A binder for this site on the bacterial sulfurtransferase TusA had to satisfy several kinds of chemistry at once. The edge of a target strand offered backbone hydrogen bonds, while the helices around it mixed nonpolar side chains with acidic and basic ones. Covering nonpolar surface is generally favorable, but burying a charge without a partner is costly.

Target sequence: MTTPVATLDFSGMSCPAPLVGAKRVVDDLQPGQTLVLISDCPGTPDDLAAWAKVTGHEVLATEKQAGGKTAFTIRKGGGEKRRVNVTLDIRGVSCPGPIVEAKRLLDAMRPGEVLLLISNCPGSPSDVRAWTKGGAIELEAAVEAGRGSHEFYLKKN

Starting minibinder sequence: GDHEIIERRIVARRDALPAVERLVRDFARVFGDAILEAFRRGVDGPAAFVTPDVSLTVVPLDDEYRRLTFRMTGREIRRLQRFLLRQ

Modelled complex:
């Protein structure tokens, strides 16, 4: 584990200020370098997770601290992770809701664009396979994310 | 249940927001135009539409990405799904 280049404490600041501050530092890092961000805003974990997925950065660790604070270790990615144009996190919605909303989004997206669909209804793997058979939408990857969740990378052709 | 709140999230690059708008127009057919107006305000800055049963919050993650957080009761999700299936 590399030593973080800095620790940024954004306690007391509302979302999305902690993420905006972390981004400014991460932009100046070299791939593989790390930063620790401290935040007590309840939205920061979700903000970081979404940001990491679209940028290719990684949240290596999440550590709770006293006073409602949480420390996040963030690693700058080298750009080798898959980048996406839209994520749809629709866990908690019953089948067929995830596929229905994913189709509406992809119908309006441009050729070559990628949707990341995150779903935990049991029918999603089967629904995605049926949908992508025709070739208009390509399933580039499917990743099991634990607790019944799947991440589907769907490219519009 | 009907009263359970379920949170759904979309993160999109600014140049993909027109595709997201298409979906939000569908939402507006079910929940009223205010949700679409909040989405449009959210393109350039933080925006919100809030009722007890349905909400949308739009925030910038950086200069390129917007996060949309929808919160809906189970009843309203089923209303939305029925509408979307008819399209």
């Amino acid at each position: 584990m590399t030593t973080p280049v800095a620790t940024l404490d954004f306690s007391g600041m509302s979302c999305p200020a902690p993420l905006v501050g972390a981004k400014r530092v991460v932009d100046d890092l070299q791939p593989g370098q790390t930063l620790v961000l401290i935040s007590d805003c309840p939205g920061t974990p979700d903000d970081l997770a979404a940001w990491a997925k679209v940028t290719g950065h990684e949240v290596l660790a999440t550590e709770k601290q006293a006073g409602g604070k949480t420390a996040f270790t963030i690693r700058k990615g080298g750009g080798e992770k898959r980048r996406v144009n839209v994520t749809l996190d629709i866990r908690g919605v019953s089948c067929p809701g995830p596929i229905v909303e994913a189709k509406r989004l992809l119908d309006a997206m441009r050729p070559g664009e990628v949707l990341l669909l995150i779903s935990n209804c049991p029918g999603s793997p089967s629904d995605v396979r049926a949908w992508t058979k025709g070739g208009a939408i390509e399933l580039e990857a499917a990743v099991e994310a634990g607790r019944g969740s799947h991440e589907f990378y769907l490219k519009k052709n | 249940g009907d009263h359970e709140i379920i949170e759904r999230r979309i993160v999109a690059r600014r140049d993909a927001l027109p595709a997201v708008e298409r979906l939000v127009r569908d939402f507006a057919r079910v929940f009223g135009d205010a949700i679409l107006e909040a989405f449009r305000r959210g393109v350039d800055g933080p925006a919100a539409f809030v009722t007890p049963d349905v909400s949308l919050t739009v925030v910038p993650l950086d200069d390129e990405y917007r996060r949309l957080t929808f919160r809906m009761t189970g009843r309203e999700i089923r209303r939305l799904q029925r509408f979307l299936l008819r399209q």

All structures and binding effects were predicted by computation, and none was measured experimentally. Initially, binder strand 1 paired with target residues N85 to D89, with helices 1 and 3 and strands 3 and 4 adding flanking contacts. Each trial altered the parent sequence, meaning the best design up to that point.

## Trial 1

With R9K and L84K, predicted affinity fell sharply. On strand 1, K9 kept the backbone hydrogen bond to target D89, although its salt bridge moved from that residue to target D46. On helix 3, L84 had rested against target V100 and E101, whereas K84 placed a positive charge near target R104. Lost packing and repulsion plausibly contributed, but neither replacement was tested alone.

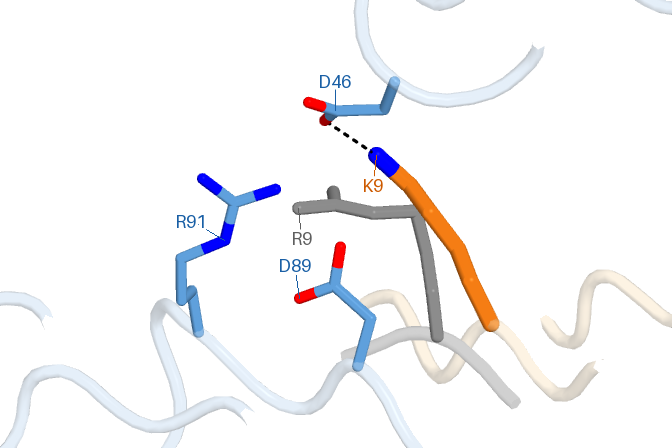
R9K beside target D46, D89 and R91, with the old side chain gray, the new one orange and target residues blue. Throughout, dashed lines are the polar contacts of just the one model drawn; a bond that most other predictions lack is treated as absent in the text.

## Trial 2

A12Q and L61H were predicted to be severely damaging. A12 on strand 1 had touched target V86, and L61 on strand 3 had lain against target L19, D47 and W51. Both replacements added polarity at largely nonpolar contacts, but the variant could not be placed reliably, leaving that explanation tentative.

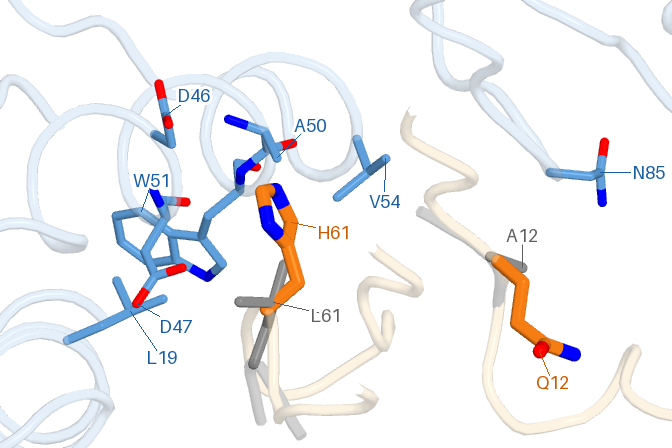
L61H and A12Q overlaid on the parent pose, near target L19, D47, W51 and N85.

## Trial 3

Predicted affinity rose with R13L and I77N. On strand 1, L13 preserved arginine's backbone hydrogen bond to target N85 and added packing against target R83 and N85. On helix 3, N77 only grazed target V93, where isoleucine had packed, but binder Q81 now reached that residue. The new packing may have outweighed the contacts lost. Both replacements entered the parent sequence.

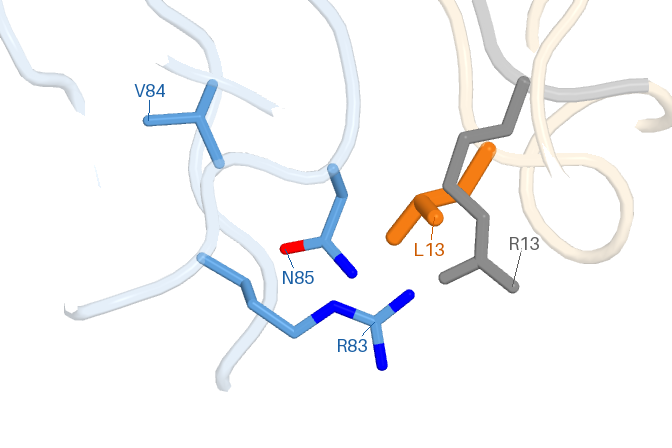
R13L beside target R83, V84 and N85.

## Trial 4

A19L with V59I made the modelled interaction much weaker. Position 19 on helix 1 still met target A108 and M109, and position 59 on strand 3 still met target P16. However, binder L13 and A16 lost their packing against target N85, suggesting that extra bulk disturbed the neighboring fit.

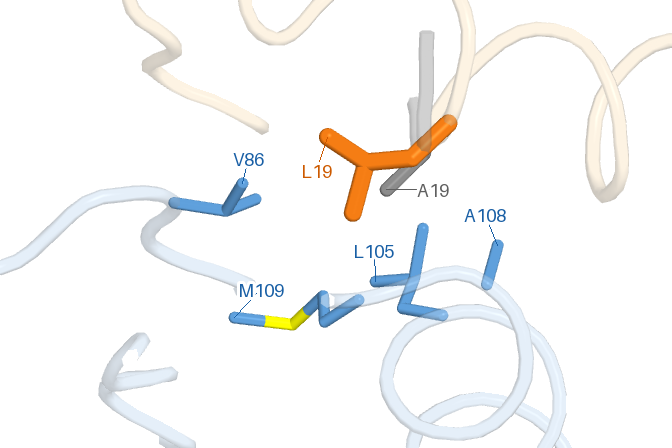
A19L among target V86, L105, A108 and M109.

## Trial 5

D62G and L85M were predicted to be tolerated, with little net change. Glycine removed a strand 3 contact with target K23, while methionine on helix 3 settled against target P96, which leucine had only brushed. These effects may have been small or offsetting, and the parent sequence was retained.

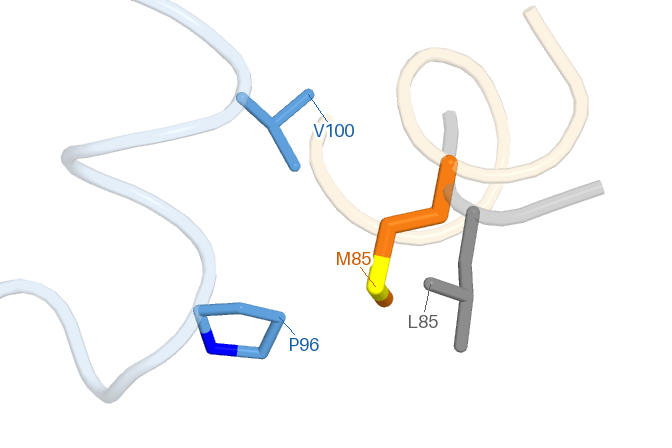
L85M near target P96 and V100.

## Trial 6

The predicted effect of A19S and E64V was strongly negative. S19 kept alanine's contacts and added a hydrogen bond to the backbone of target A108, but the loop replacement V64 lost a salt bridge to target R83. That loss, or the cost of removing water from serine's hydroxyl, may have exceeded any gain.

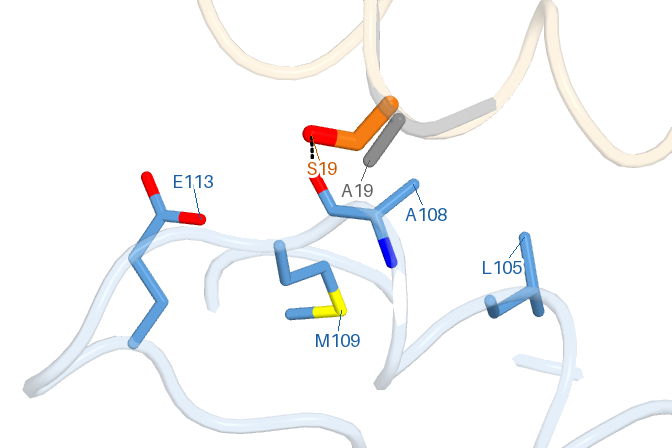
A19S among target L105, A108, M109 and E113.

## Trial 7

Predicted affinity decreased greatly with R8A and R9L. On strand 1, R8 had packed against target I90 and formed a salt bridge with target E101, while R9 had paired with target D46 and D89. Neither new side chain could complement those acids, and no dependable binding arrangement emerged.

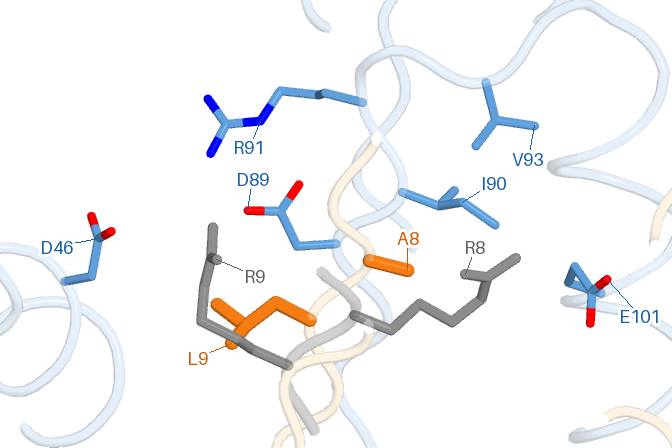
R8A and R9L near target D46, D89, I90 and E101.

## Trial 8

V11A and D62L greatly weakened the modelled interaction. V11 had touched target V54 while hydrogen bonding through its backbone to target T87, and D62 had contacted target K23. The variant's placement was uncertain. Alanine may have left too little nonpolar bulk on strand 1, although leucine could also have contributed.

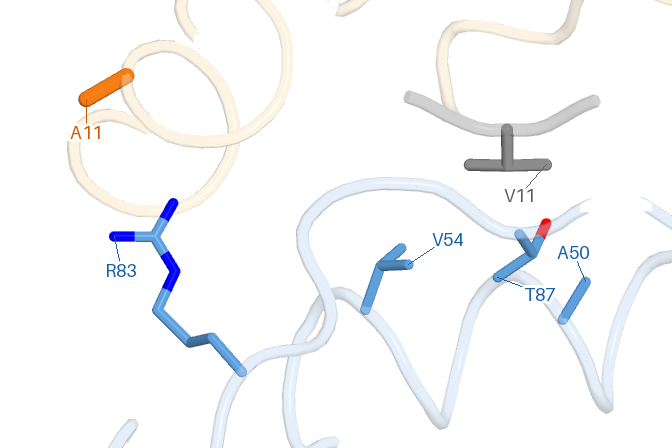
V11A overlaid on the parent pose, near target A50, V54 and T87.

## Trial 9

After D26V and Y65T, predicted affinity fell steeply. Valine removed the salt bridge between helix 1 and target R104. On strand 4, Y65 had packed against target V54 and T55 and hydrogen bonded to the former's backbone, whereas threonine scarcely reached target V54. Both flanks of the paired strand thus appeared to lose support.

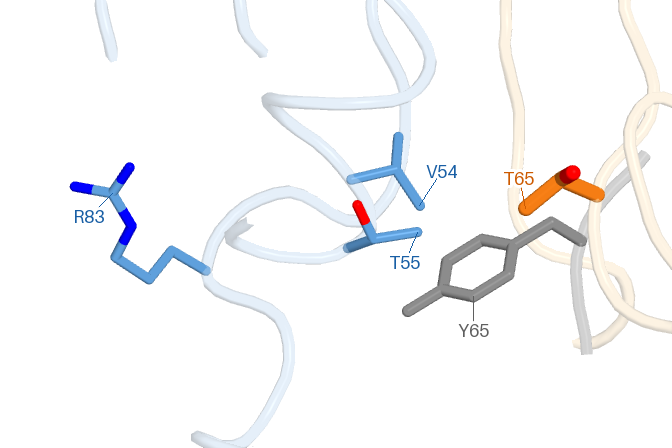
Y65T near target V54, T55 and R83.

## Trial 10

R8H together with A19I had a strongly negative predicted effect. The binder adopted a different pose, with position 8 leaving target I90 and E101 and position 19 leaving target A108 and M109. Neither found a stable new partner. Crowding by isoleucine and loss of arginine's reach were both plausible causes.

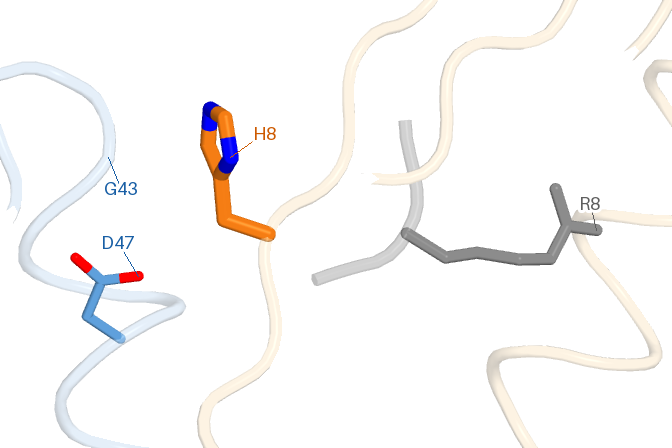
R8H near target G43 and D47, with the parent overlaid on the variant's pose.

## Trial 11

The modelled interaction became stronger with F27Y and R67Y. On helix 1, F27 had hardly touched target E101, but tyrosine packed against it and formed a hydrogen bond. On strand 4, Y67 exchanged a salt bridge with target D47 for a hydrogen bond and packed against target L19, D47 and A50. Tyrosine's ring and hydroxyl plausibly suited such mixed surfaces. Both replacements were carried forward.

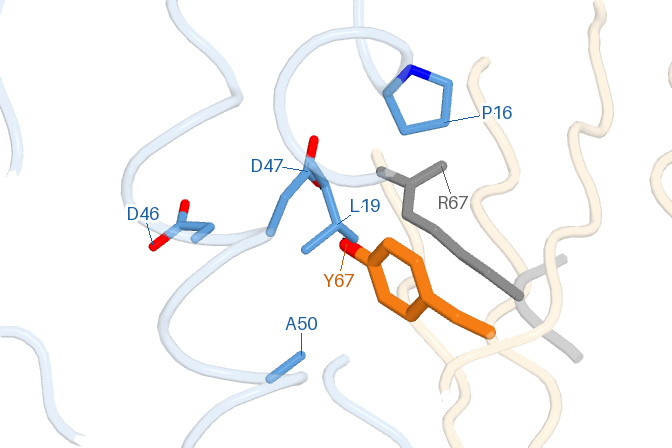
R67Y among target P16, L19, D47 and A50.

## Trial 12

V11N and D15E were predicted to be highly damaging. V11 had lain against target V54, and D15 on helix 1 had formed a salt bridge with target R110. Because glutamate preserved the charge, polar asparagine seemed the likelier cause, but the modelled complex was too uncertain to show new contacts.

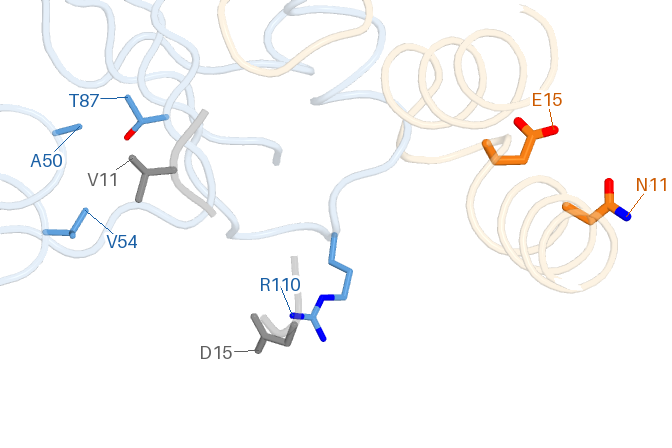
V11N and D15E overlaid on the parent pose, near target A50, V54, T87 and R110.

## Trial 13

Predicted affinity increased with Y65V and the reversion Y67R. Y65 had contacted target V54, whereas valine packed against both target W51 and V54. R67 gave up tyrosine's packing and recovered its salt bridge to target D47. Valine resembles the earlier threonine in shape, so its nonpolar character may have suited this patch, although the accompanying replacements differed. This variant became the parent sequence.

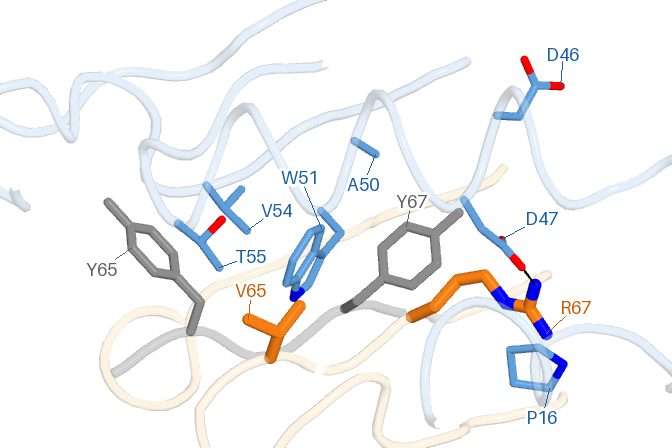
Y65V and Y67R near target D47, W51 and V54.

## Trial 14

With R8V and L61P, the modelled interaction became far weaker. V8 still touched target I90 but lost target E101, and P61 lost leucine's contacts with target P16 and W51. Binder V11 also lost its packing. Proline lacks a backbone amide hydrogen and may have distorted strand 3.

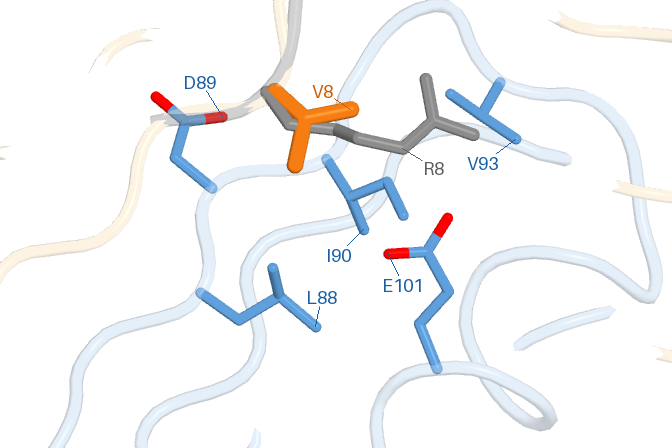
R8V near target I90, V93 and E101.

## Trial 15

I10W and A12W lowered predicted affinity. On strand 1, W10 kept isoleucine's contact with target L88 and added target V86 and L105, while W12, like alanine, touched target V86. Binder L23 lost its contact with target L105, suggesting that the large rings competed with existing packing.

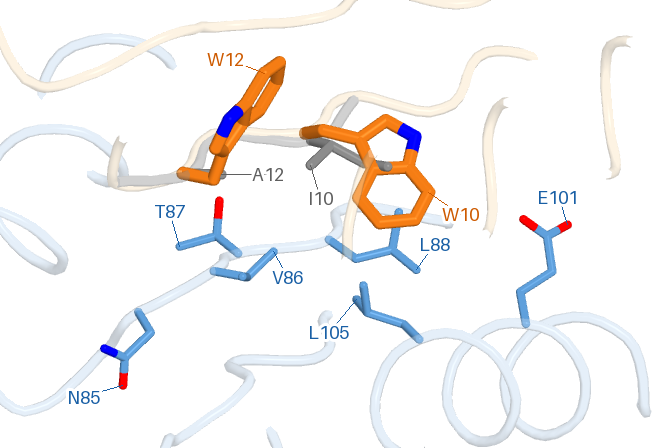
I10W and A12W beside target V86, L88 and L105.

## Trial 16

Predicted affinity was essentially unchanged by R8W and R9H. The salt bridges to target E101 and D46 disappeared, but W8 lay against target I90 and V93, and H9 kept the backbone hydrogen bond to target D89. Aromatic packing may have compensated for the lost charges, as alanine and leucine had apparently failed to do. The parent sequence was kept.

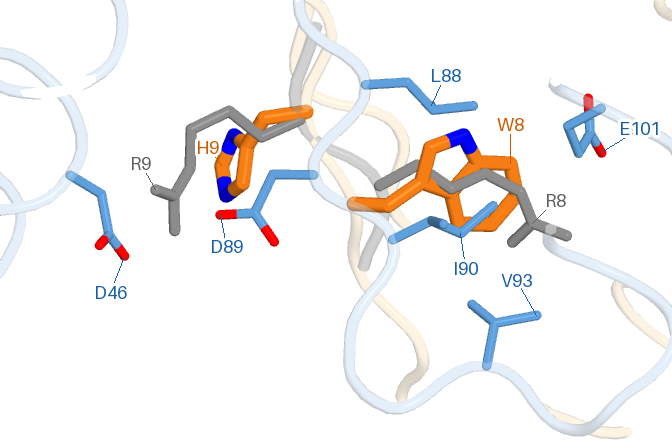
R8W and R9H near target D46, D89, I90, V93 and E101.

## Trial 17

I5L and V11T caused a large decrease in predicted affinity. Position 5 on strand 1 made no persistent target contact before or after. T11 lost valine's contacts with target A50, V54 and T87, the binder shifted, and its D15 lost the salt bridge to target R110. A hydroxyl facing nonpolar surface was the likelier cause.

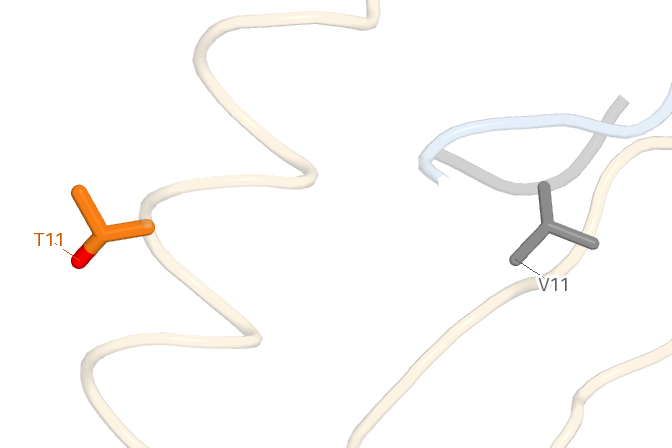
V11T, with the parent overlaid on the variant's pose.

## What the target favored

The best design came from trial 13 and carried R13L, F27Y, Y65V and I77N. Its modelled interaction was far stronger than that of the starting design.

Final sequence: GDHEIIERRIVALRDALPAVERLVRDYARVFGDAILEAFRRGVDGPAAFVTPDVSLTVVPLDDEVRRLTFRMTGRENRRLQRFLLRQ

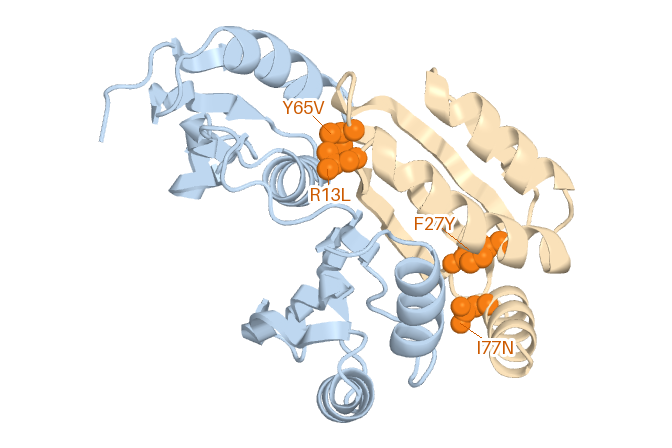
The final complex, with the target pale blue, the binder pale orange and side chains differing from the start as orange spheres.

The predictions favored a binder whose positions 9, 11 and 13 paired through the backbone with target D89, T87 and N85. The preferred strand carried valine at 11, leucine at 13 and modest nonpolar side chains at 10 and 12. Arginines at 8 and 9 complemented target acids, although tryptophan and histidine together were tolerated.

Around this strand, the predictions favored alanine at 19 against target A108 and M109, and nonpolar side chains at 61 and 65 near target W51 and at 84 on helix 3. Binder D26, Y27 and R67 supplied polar partners for target R104, E101 and D47, respectively.

The models argued against smaller or polar residues at 11, larger or polar ones at 19, paired tryptophans at 10 and 12, histidine or proline at 61, and lysine at 84. Because replacements were always made in pairs, each preference at a single position remained an inference.